# Nanobody mutations at the surface of a Mur ligase domain

The target was the Mur ligase C-terminal domain-containing protein from Weeksellaceae.

Target sequence: MIGSIRTFYPDKKLLVAFQPHLFSRTKDFAEGFAESLSQADELILLDIYPARELQENFEGITSDWLLKKVTLQNKEISTLSEALGKIQSKDFDILLTVGAGNIDTLYDPIVEWLGEM

Starting nanobody, numbered sequentially along the chain: QVQLVESGGGSVQAGGSLRLSCAASGKISDFVYFGWFRQAPGKEREGVAALITGDGKTYYADSVKGRFTVSLDNAKNTVYLQMNSLKPEDTALYYCAANTVFFRRIKDWEESQYWGQGTQVTVSA

Modelled complex:
């Protein structure tokens, strides 16, 4: 996904907001996630959406752990509640939001903000 | 690979109605919005309506507000544009467009990733 966006918009500054879904999936696909996310210009990495999984069963599997694998310099951790403010402070041309959890609650506020210009 | 295919265009008398369809192939769960655009001969392409996939919120150009309705059928991967009370100035080639990203600037939305081939709508007086 991120690679294809780079192909469509090679000259646009790409901000990615990514919410990993499940600790188990994050553990299993961490290297692939890190490689893909490193293609962005900036990354906001949200806390892992646990669904029904418990952190105690996945000791050490956190968004901070995943972020350390990302080679991109302009990267940071965020909670969902902080994410909108961080997005609003960034200088970007295009924003990609990714996640199967509750990151989609950001759609309405983002659209409202962008409509205000 | 995403493809958008419009249908439902045609000729109609003023005051009539048409429903355009935009069928999306592939996985559309990643799209953040669908948009309808139109271009009359000799004019710039303009946005007509948009739908945000997350919450279903819709937006309309002032010239069509109250007459046109955009909707999404997730089960059929299809976006519709219901056009009522059609006027001769609605005559144009209508395009469906979609994106997986938000653009910071509204003017950039005409650079959508995916476009249909267009369907002609002709409204006679």
């Amino acid at each position: 996904m991120i690679g294809s966006i780079r192909t469509f918009y090679p000259d646009k500054k790409l901000l990615v907001a990514f919410q990993p879904h499940l600790f188990s999936r994050t553990k299993d696909f961490a290297e692939g996630f890190a490689e893909s996310l490193s293609q962005a210009d900036e990354l906001i990495l949200l806390d892992i959406y646990p669904a029904r999984e418990l952190q105690e069963n996945f000791e050490g599997i956190t968004s901070d752990w995943l972020l350390k694998k990302v080679t991109l310099q302009n990267k940071e951790i965020s909670t969902l509640s902080e994410a909108l403010g961080k997005i609003q402070s960034k200088d970007f041309d295009i924003l990609l939001t990714v996640g199967a959890g509750n990151i989609d609650t950001l759609y309405d506020p983002i659209v409202e903000w962008l409509g205000e210009m | 690979q995403v493809q958008l295919v419009e249908s439902g265009g045609g000729s109609v008398q003023a005051g009539g109605s048409l429903r355009l369809s935009c069928a999306a192939s592939g996985k559309i769960s990643d799209f953040v919005y669908f948009g309808w655009f139109r271009q009359a001969p000799g004019k710039e392409r303009e946005g007509v309506a948009a739908l945000i996939t997350g919450d279903g919120k819709t937006y309309y150009a002032d010239s069509v507000k109250g007459r046109f309705t955009v909707s999404l059928d997730n089960a059929k991967n299809t976006v519709y544009l219901q056009m009522n009370s059609l006027k001769p100035e609605d005559t144009a080639l209508y395009y469906c467009a979609a994106n997986t990203v938000f653009f910071r600037r509204i003017k950039d939305w005409e650079e959508s990733q995916y476009w249909g081939q267009g369907t002609q709508v002709t409204v006679s007086a």

All structures and binding outcomes described here were computed rather than measured.

## CDR2 and the target helix

In the first trial, variant Y59V was predicted to behave as a binder equivalent to the starting design. Y59, in the nanobody's CDR2, had rested against V111 on a target helix. The shorter valine kept no steady hold on the target, and binder V101 also lost touch with target L95. These contacts appeared dispensable, but removing them brought no benefit, so the starting design remained the current lead.

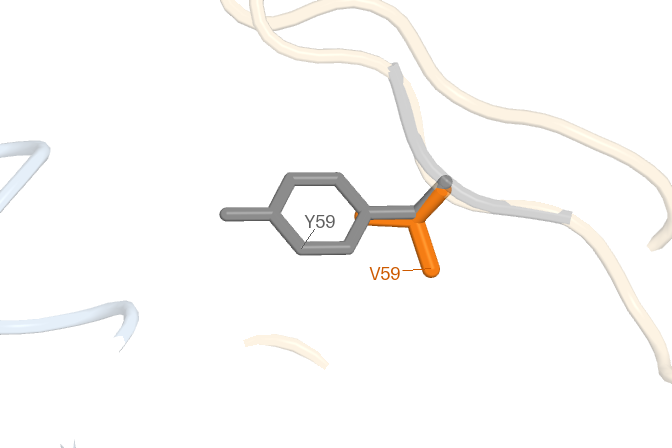
Y59V with the old binder overlaid on the new pose, the old side chain in gray and the new in orange; target residues, blue in the close-ups, are too distant to appear here. The close-ups each come from a single predicted structure, whose polar contacts are dashed; the description keeps to bonds found in a majority of the models.

Predicted binding after G54R, also in CDR2, was about the same. Glycine had only grazed target Y107. Arginine lay against target Y107 and D104, hydrogen-bonded to the D104 backbone and formed salt bridges with target D104 and D108. Binder N99 also gained a hydrogen bond to target Y9. However, binder D55, Y59 and V101 lost their packing against target D108, V111 and L95, respectively, which may have offset the gains. The mutation was not kept from this trial.

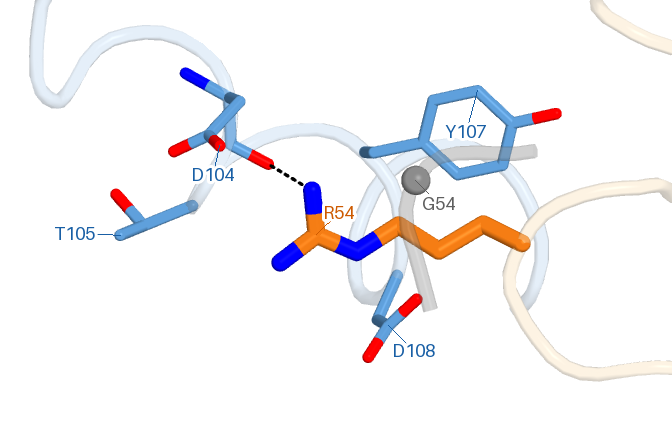
G54R with target D104, T105, Y107 and D108.

Modeling suggested that, upon I52Y, the binder gained affinity for the target. Both isoleucine and tyrosine at this CDR2 position packed against target V111, so the contacts alone did not explain the gain. Tyrosine offers a broad ring with a polar tip, which may suit a helix face that mixes nonpolar and charged residues. This variant became the current lead.

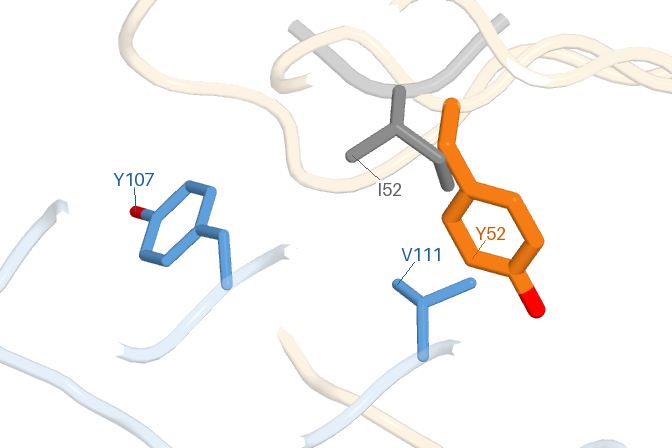
I52Y with target Y107 and V111.

## CDR3 and the target's loops

Variant Q113E behaved in the models as a binder equivalent to the current lead. In CDR3, Q113 had touched target F8 and Y9 and hydrogen-bonded to Y9 through its own backbone. Glutamate, similar in shape but charged, preserved both interactions with Y9. Binder residues 113 and Y114 lost contact with F8, while binder N99 gained a hydrogen bond to Y9. The lead was unchanged.

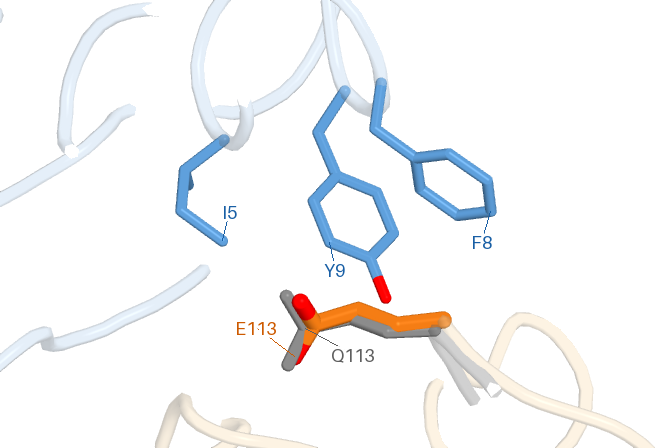
Q113E with target I5, F8 and Y9.

Binding after R104F+S112K, both in CDR3, was predicted to be much weaker. Binder R104 had lain against target F92, D93, W113 and M117, hydrogen-bonded to the K90 backbone and paired backbone to backbone with D93. Binder S112 had only brushed target Y9. The variant could not be placed reliably on the target, so its contacts were unknown. Losing arginine's long, hydrogen-bonding side chain was a plausible cause, but the added lysine could also have contributed. Neither mutation was kept.

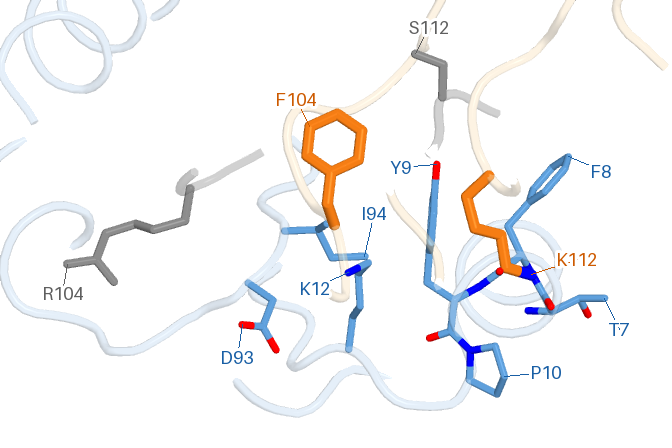
R104F+S112K overlaid on the earlier design's pose, with target residues including F8, Y9, K12, D93 and I94.

## Position 52 and target V111

Modeling suggested that, upon Y52D, the binder lost affinity for the target. Aspartate still touched target V111, as tyrosine had. A short, charged side chain is generally a poor partner for valine, and this helix already carried the acidic D108 and E112. Either feature could have mattered, and Y52 stayed.

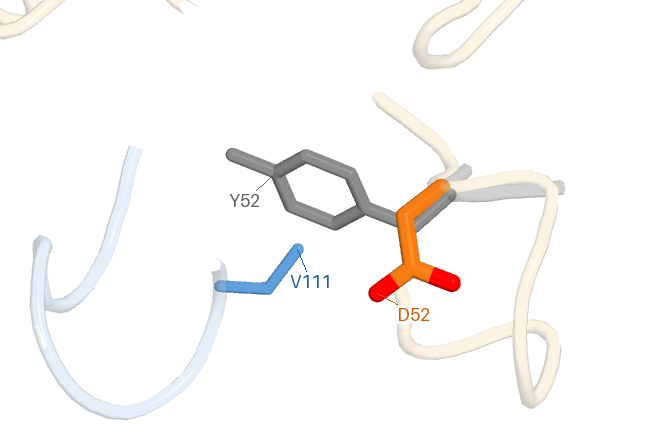
Y52D with target V111.

Variant Y52F was predicted to be a compromised binder relative to the current lead. Phenylalanine maintained the packing on target V111, and binder F103 even gained contact with target K12. Since tyrosine outperformed isoleucine, aspartate and phenylalanine, the position seemed to favor a ring and a hydroxyl together. No hydrogen bond from that hydroxyl to the target was seen, so its role remained unexplained. Y52 was retained.

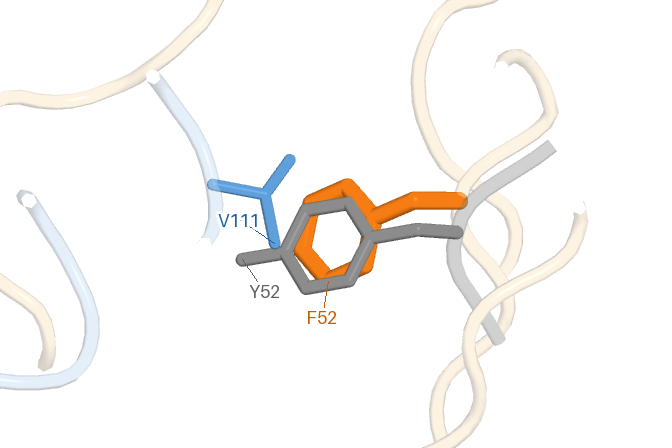
Y52F with target V111.

## The hydrophobic patch and its flanks

Computed binding after V101I was essentially the same. In CDR3, V101 sat against a hydrophobic patch formed by target I5, on a helix, and I94 and L96, on a strand. Isoleucine kept these partners and also reached target Y9. The extra methylene group suited the nonpolar surroundings but apparently added too little to matter, and the lead kept its valine.

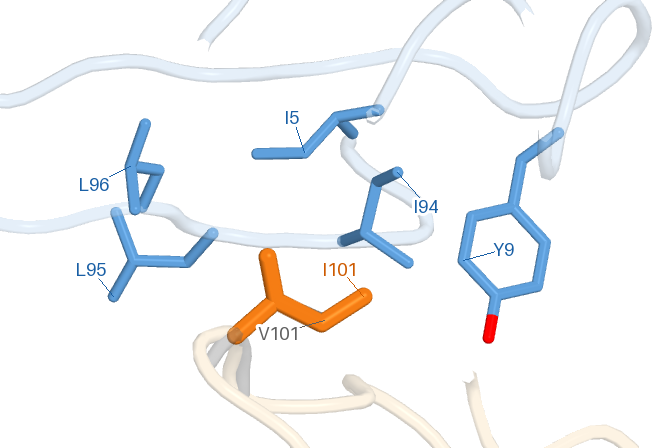
V101I with target I5, Y9, I94, L95 and L96.

Modeling suggested that, upon G54R+Q113E, the binder gained affinity for the target. Where glycine had skimmed target Y107 and D108, R54 packed on Y107 and formed a salt bridge with target D104. Binder E113 kept glutamine's contacts with target F8 and Y9, including the backbone hydrogen bond. Elsewhere, binder N99 gained a hydrogen bond to target Y9 and binder F103 reached target K12, while binder D55 and Y114 lost their packing on target D108 and F8, respectively.

Each mutation had been neutral alone, although G54R had been tried only before Y52 was present. The gain could therefore have come from the pair or from arginine's new surroundings. Both mutations passed into the current lead.

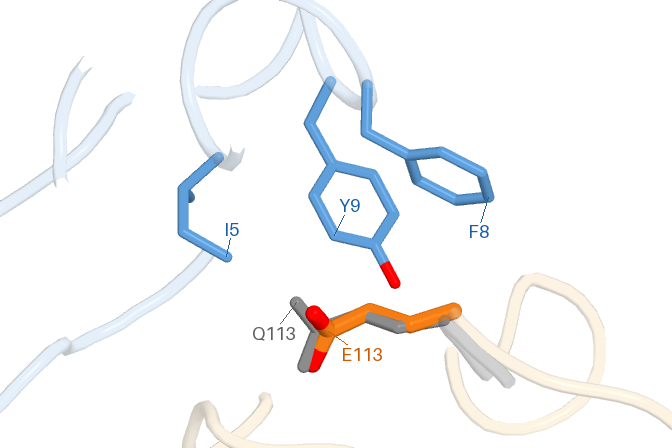
The Q113E site of the double mutant, with target I5, F8 and Y9.

Variant V101F behaved as an improved binder in the predictions. Phenylalanine kept valine's contacts with target I5, I94 and L96 and extended to Y9, although binder N99 lost its hydrogen bond to Y9 and binder E113 no longer packed there. Isoleucine had reached the same residues without benefit, so merely touching Y9 was unlikely to be the reason. The larger, flat ring probably filled the patch more completely. F101 was carried forward.

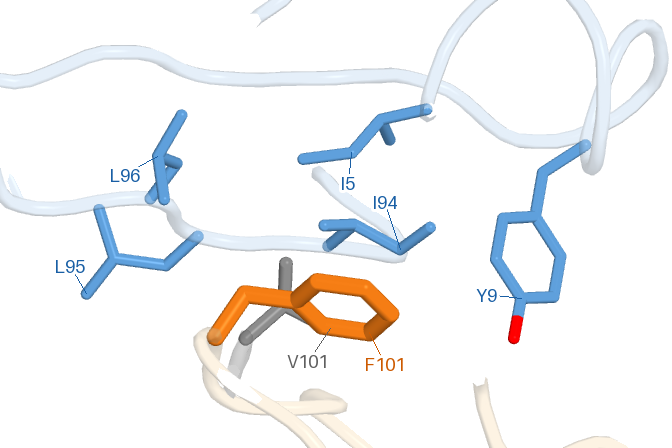
V101F with target I5, Y9, I94, L95 and L96.

## Around target Y107 and D108

Binding after D55N, in CDR2, was predicted to be stronger. Binder D55 had touched target V111 but held its negative charge close to that of target D108. Asparagine is nearly the same size, is neutral and can donate a hydrogen bond. It formed one with D108 and packed against both D108 and Y107, while binder Y52 also settled against target Y107. Exchanging a repulsion for a hydrogen bond was the likely source of the gain, and this variant became the current lead.

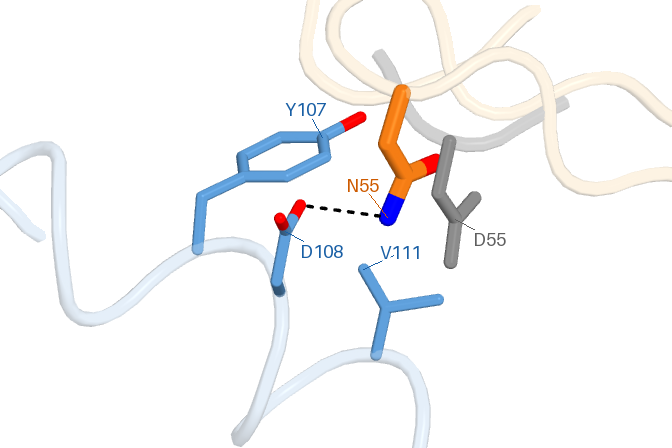
D55N with target Y107, D108 and V111.

Modeling suggested that, upon V32G, the binder lost much of its affinity for the target. This CDR1 residue hydrogen-bonded to target Y107 through its backbone both before and after the mutation, and binder F102 gained contact with target V111. The contacts thus did not account for the drop. Glycine removes a side chain and frees the backbone, so valine may have been supporting the shape of the binding loops. V32 was retained.

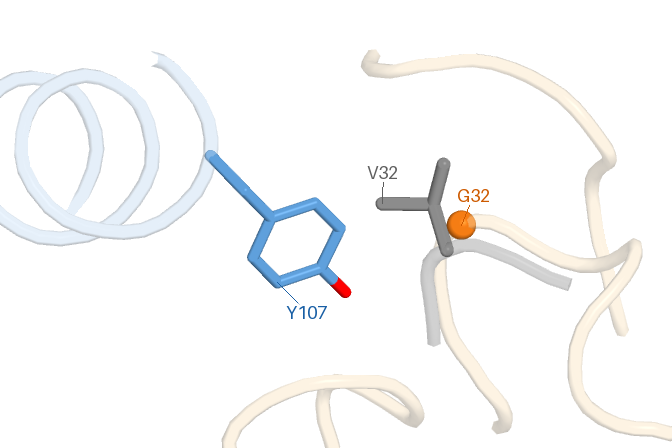
V32G with target Y107.

Variant T53V was computed to be a binder equivalent to the current lead. Valine resembles threonine with a methyl in place of the hydroxyl, and it preserved this CDR2 position's backbone hydrogen bond to target Y107. Binder V32 gained packing on Y107, and binder R104 regained its hydrogen bond to the target K90 backbone, without a clear net effect. The hydroxyl seemed unnecessary, but with nothing gained, T53 stayed.

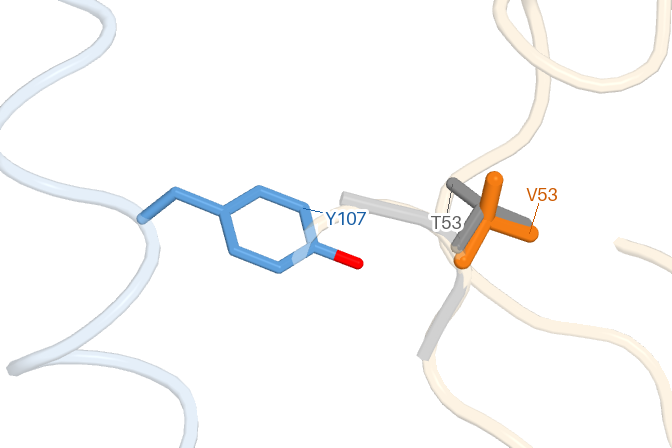
T53V with target Y107.

## Charge pairs and neighboring nonpolar surfaces

Predicted binding after K57Y+F101I was weaker. In CDR2, K57 had packed on target V111 and formed a salt bridge with target E112; tyrosine kept only the packing. In CDR3, isoleucine kept phenylalanine's contacts with target I5, I94 and L96 but traded Y9 for L95. Binder R104 gained a hydrogen bond to the target K90 backbone, and binder E113 packed on target Y9 again. Both the lost salt bridge and the smaller side chain at 101 were plausible costs, but this trial could not separate them. The lead was unchanged.

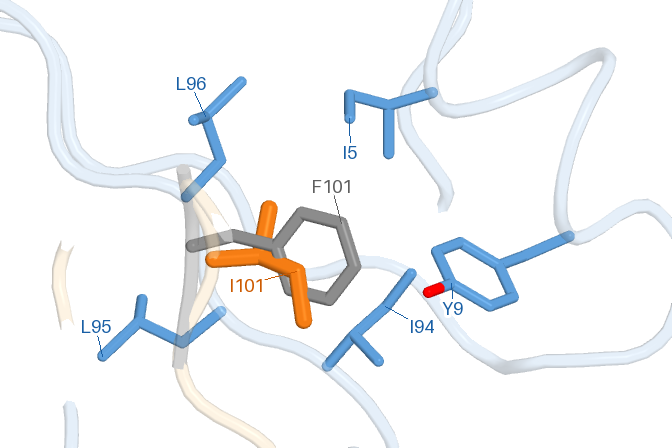
The F101I site of the double mutant, with target I5, Y9, I94, L95 and L96.

Modeling suggested that, upon T100W+E111W in CDR3, the binder lost affinity sharply. T100 had only grazed target L96, and the tryptophan replacing it lay against target M1 instead. Binder E111 had made a salt bridge with target K12 and a backbone hydrogen bond to target Y9, whereas W111 made only glancing contact with Y9. Binder F103 also lost touch with K12, although binder D108 no longer sat near the like-charged target D93. The lost polar contacts or the bulk of either ring could have been responsible, and neither mutation was kept.

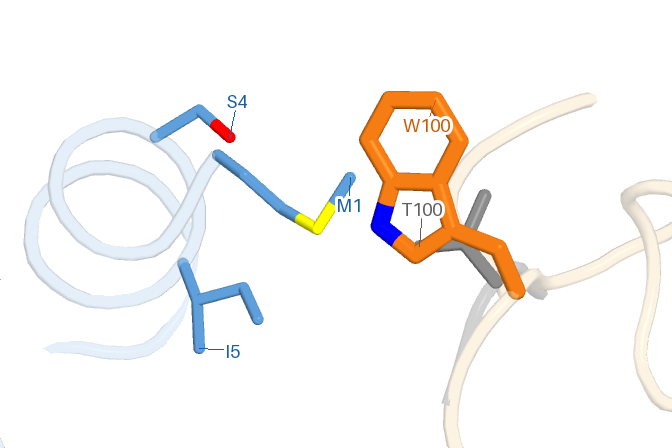
The T100W site of the double mutant, with target M1, S4 and I5.

## What the target favored

The best design was I52Y+G54R+D55N+V101F+Q113E. It had a confidently modeled interface and was predicted to bind far better than the starting nanobody.

Its sequence: QVQLVESGGGSVQAGGSLRLSCAASGKISDFVYFGWFRQAPGKEREGVAALYTRNGKTYYADSVKGRFTVSLDNAKNTVYLQMNSLKPEDTALYYCAANTFFFRRIKDWEESEYWGQGTQVTVSA

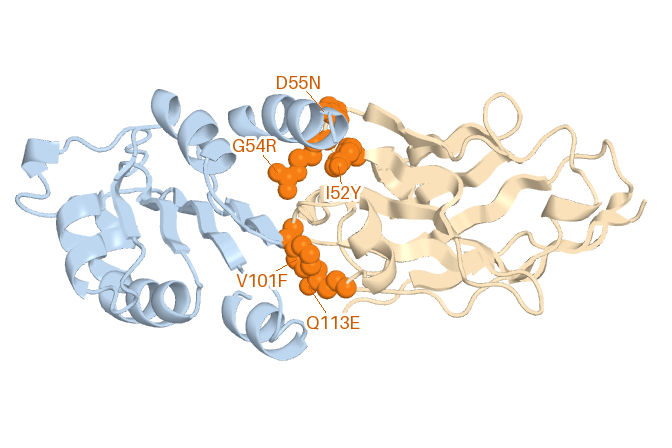
The final complex, with the target in pale blue, the binder in pale orange and side chains that differ from the start as orange spheres.

In the models, CDR3 carried the contacts with the target's strand and neighboring loops. The predictions favored a large aromatic residue at binder position 101, against target I5, Y9, I94 and L96. Beside it, binder F102 and R104 paired their backbones with target L95 and D93, and binder F103 covered target Y9, K12 and I94. Binder D108 and E111 supplied acidic partners for target K12. F102, F103 and D108 of the binder were never varied, so their importance was inferred from contacts alone.

Along the target helix, the predictions favored tyrosine at binder position 52 and a neutral hydrogen-bond donor at 55, facing target D108. Binder K57 complemented target E112, and the backbones of binder residues 32, 53 and 54 hydrogen-bonded to target Y107. R54 helped only in the variant that also carried Y52 and E113, and its salt bridge to target D104 was absent from the final model.

Binder positions 53 and 59 tolerated valine. The predictions argued against glycine at 32, an acid at 52 or 55, and removal of the Y52 hydroxyl. They also disfavored each double mutant that exchanged the charged binder residue K57, R104 or E111 for an aromatic one, although none of those exchanges was tried alone.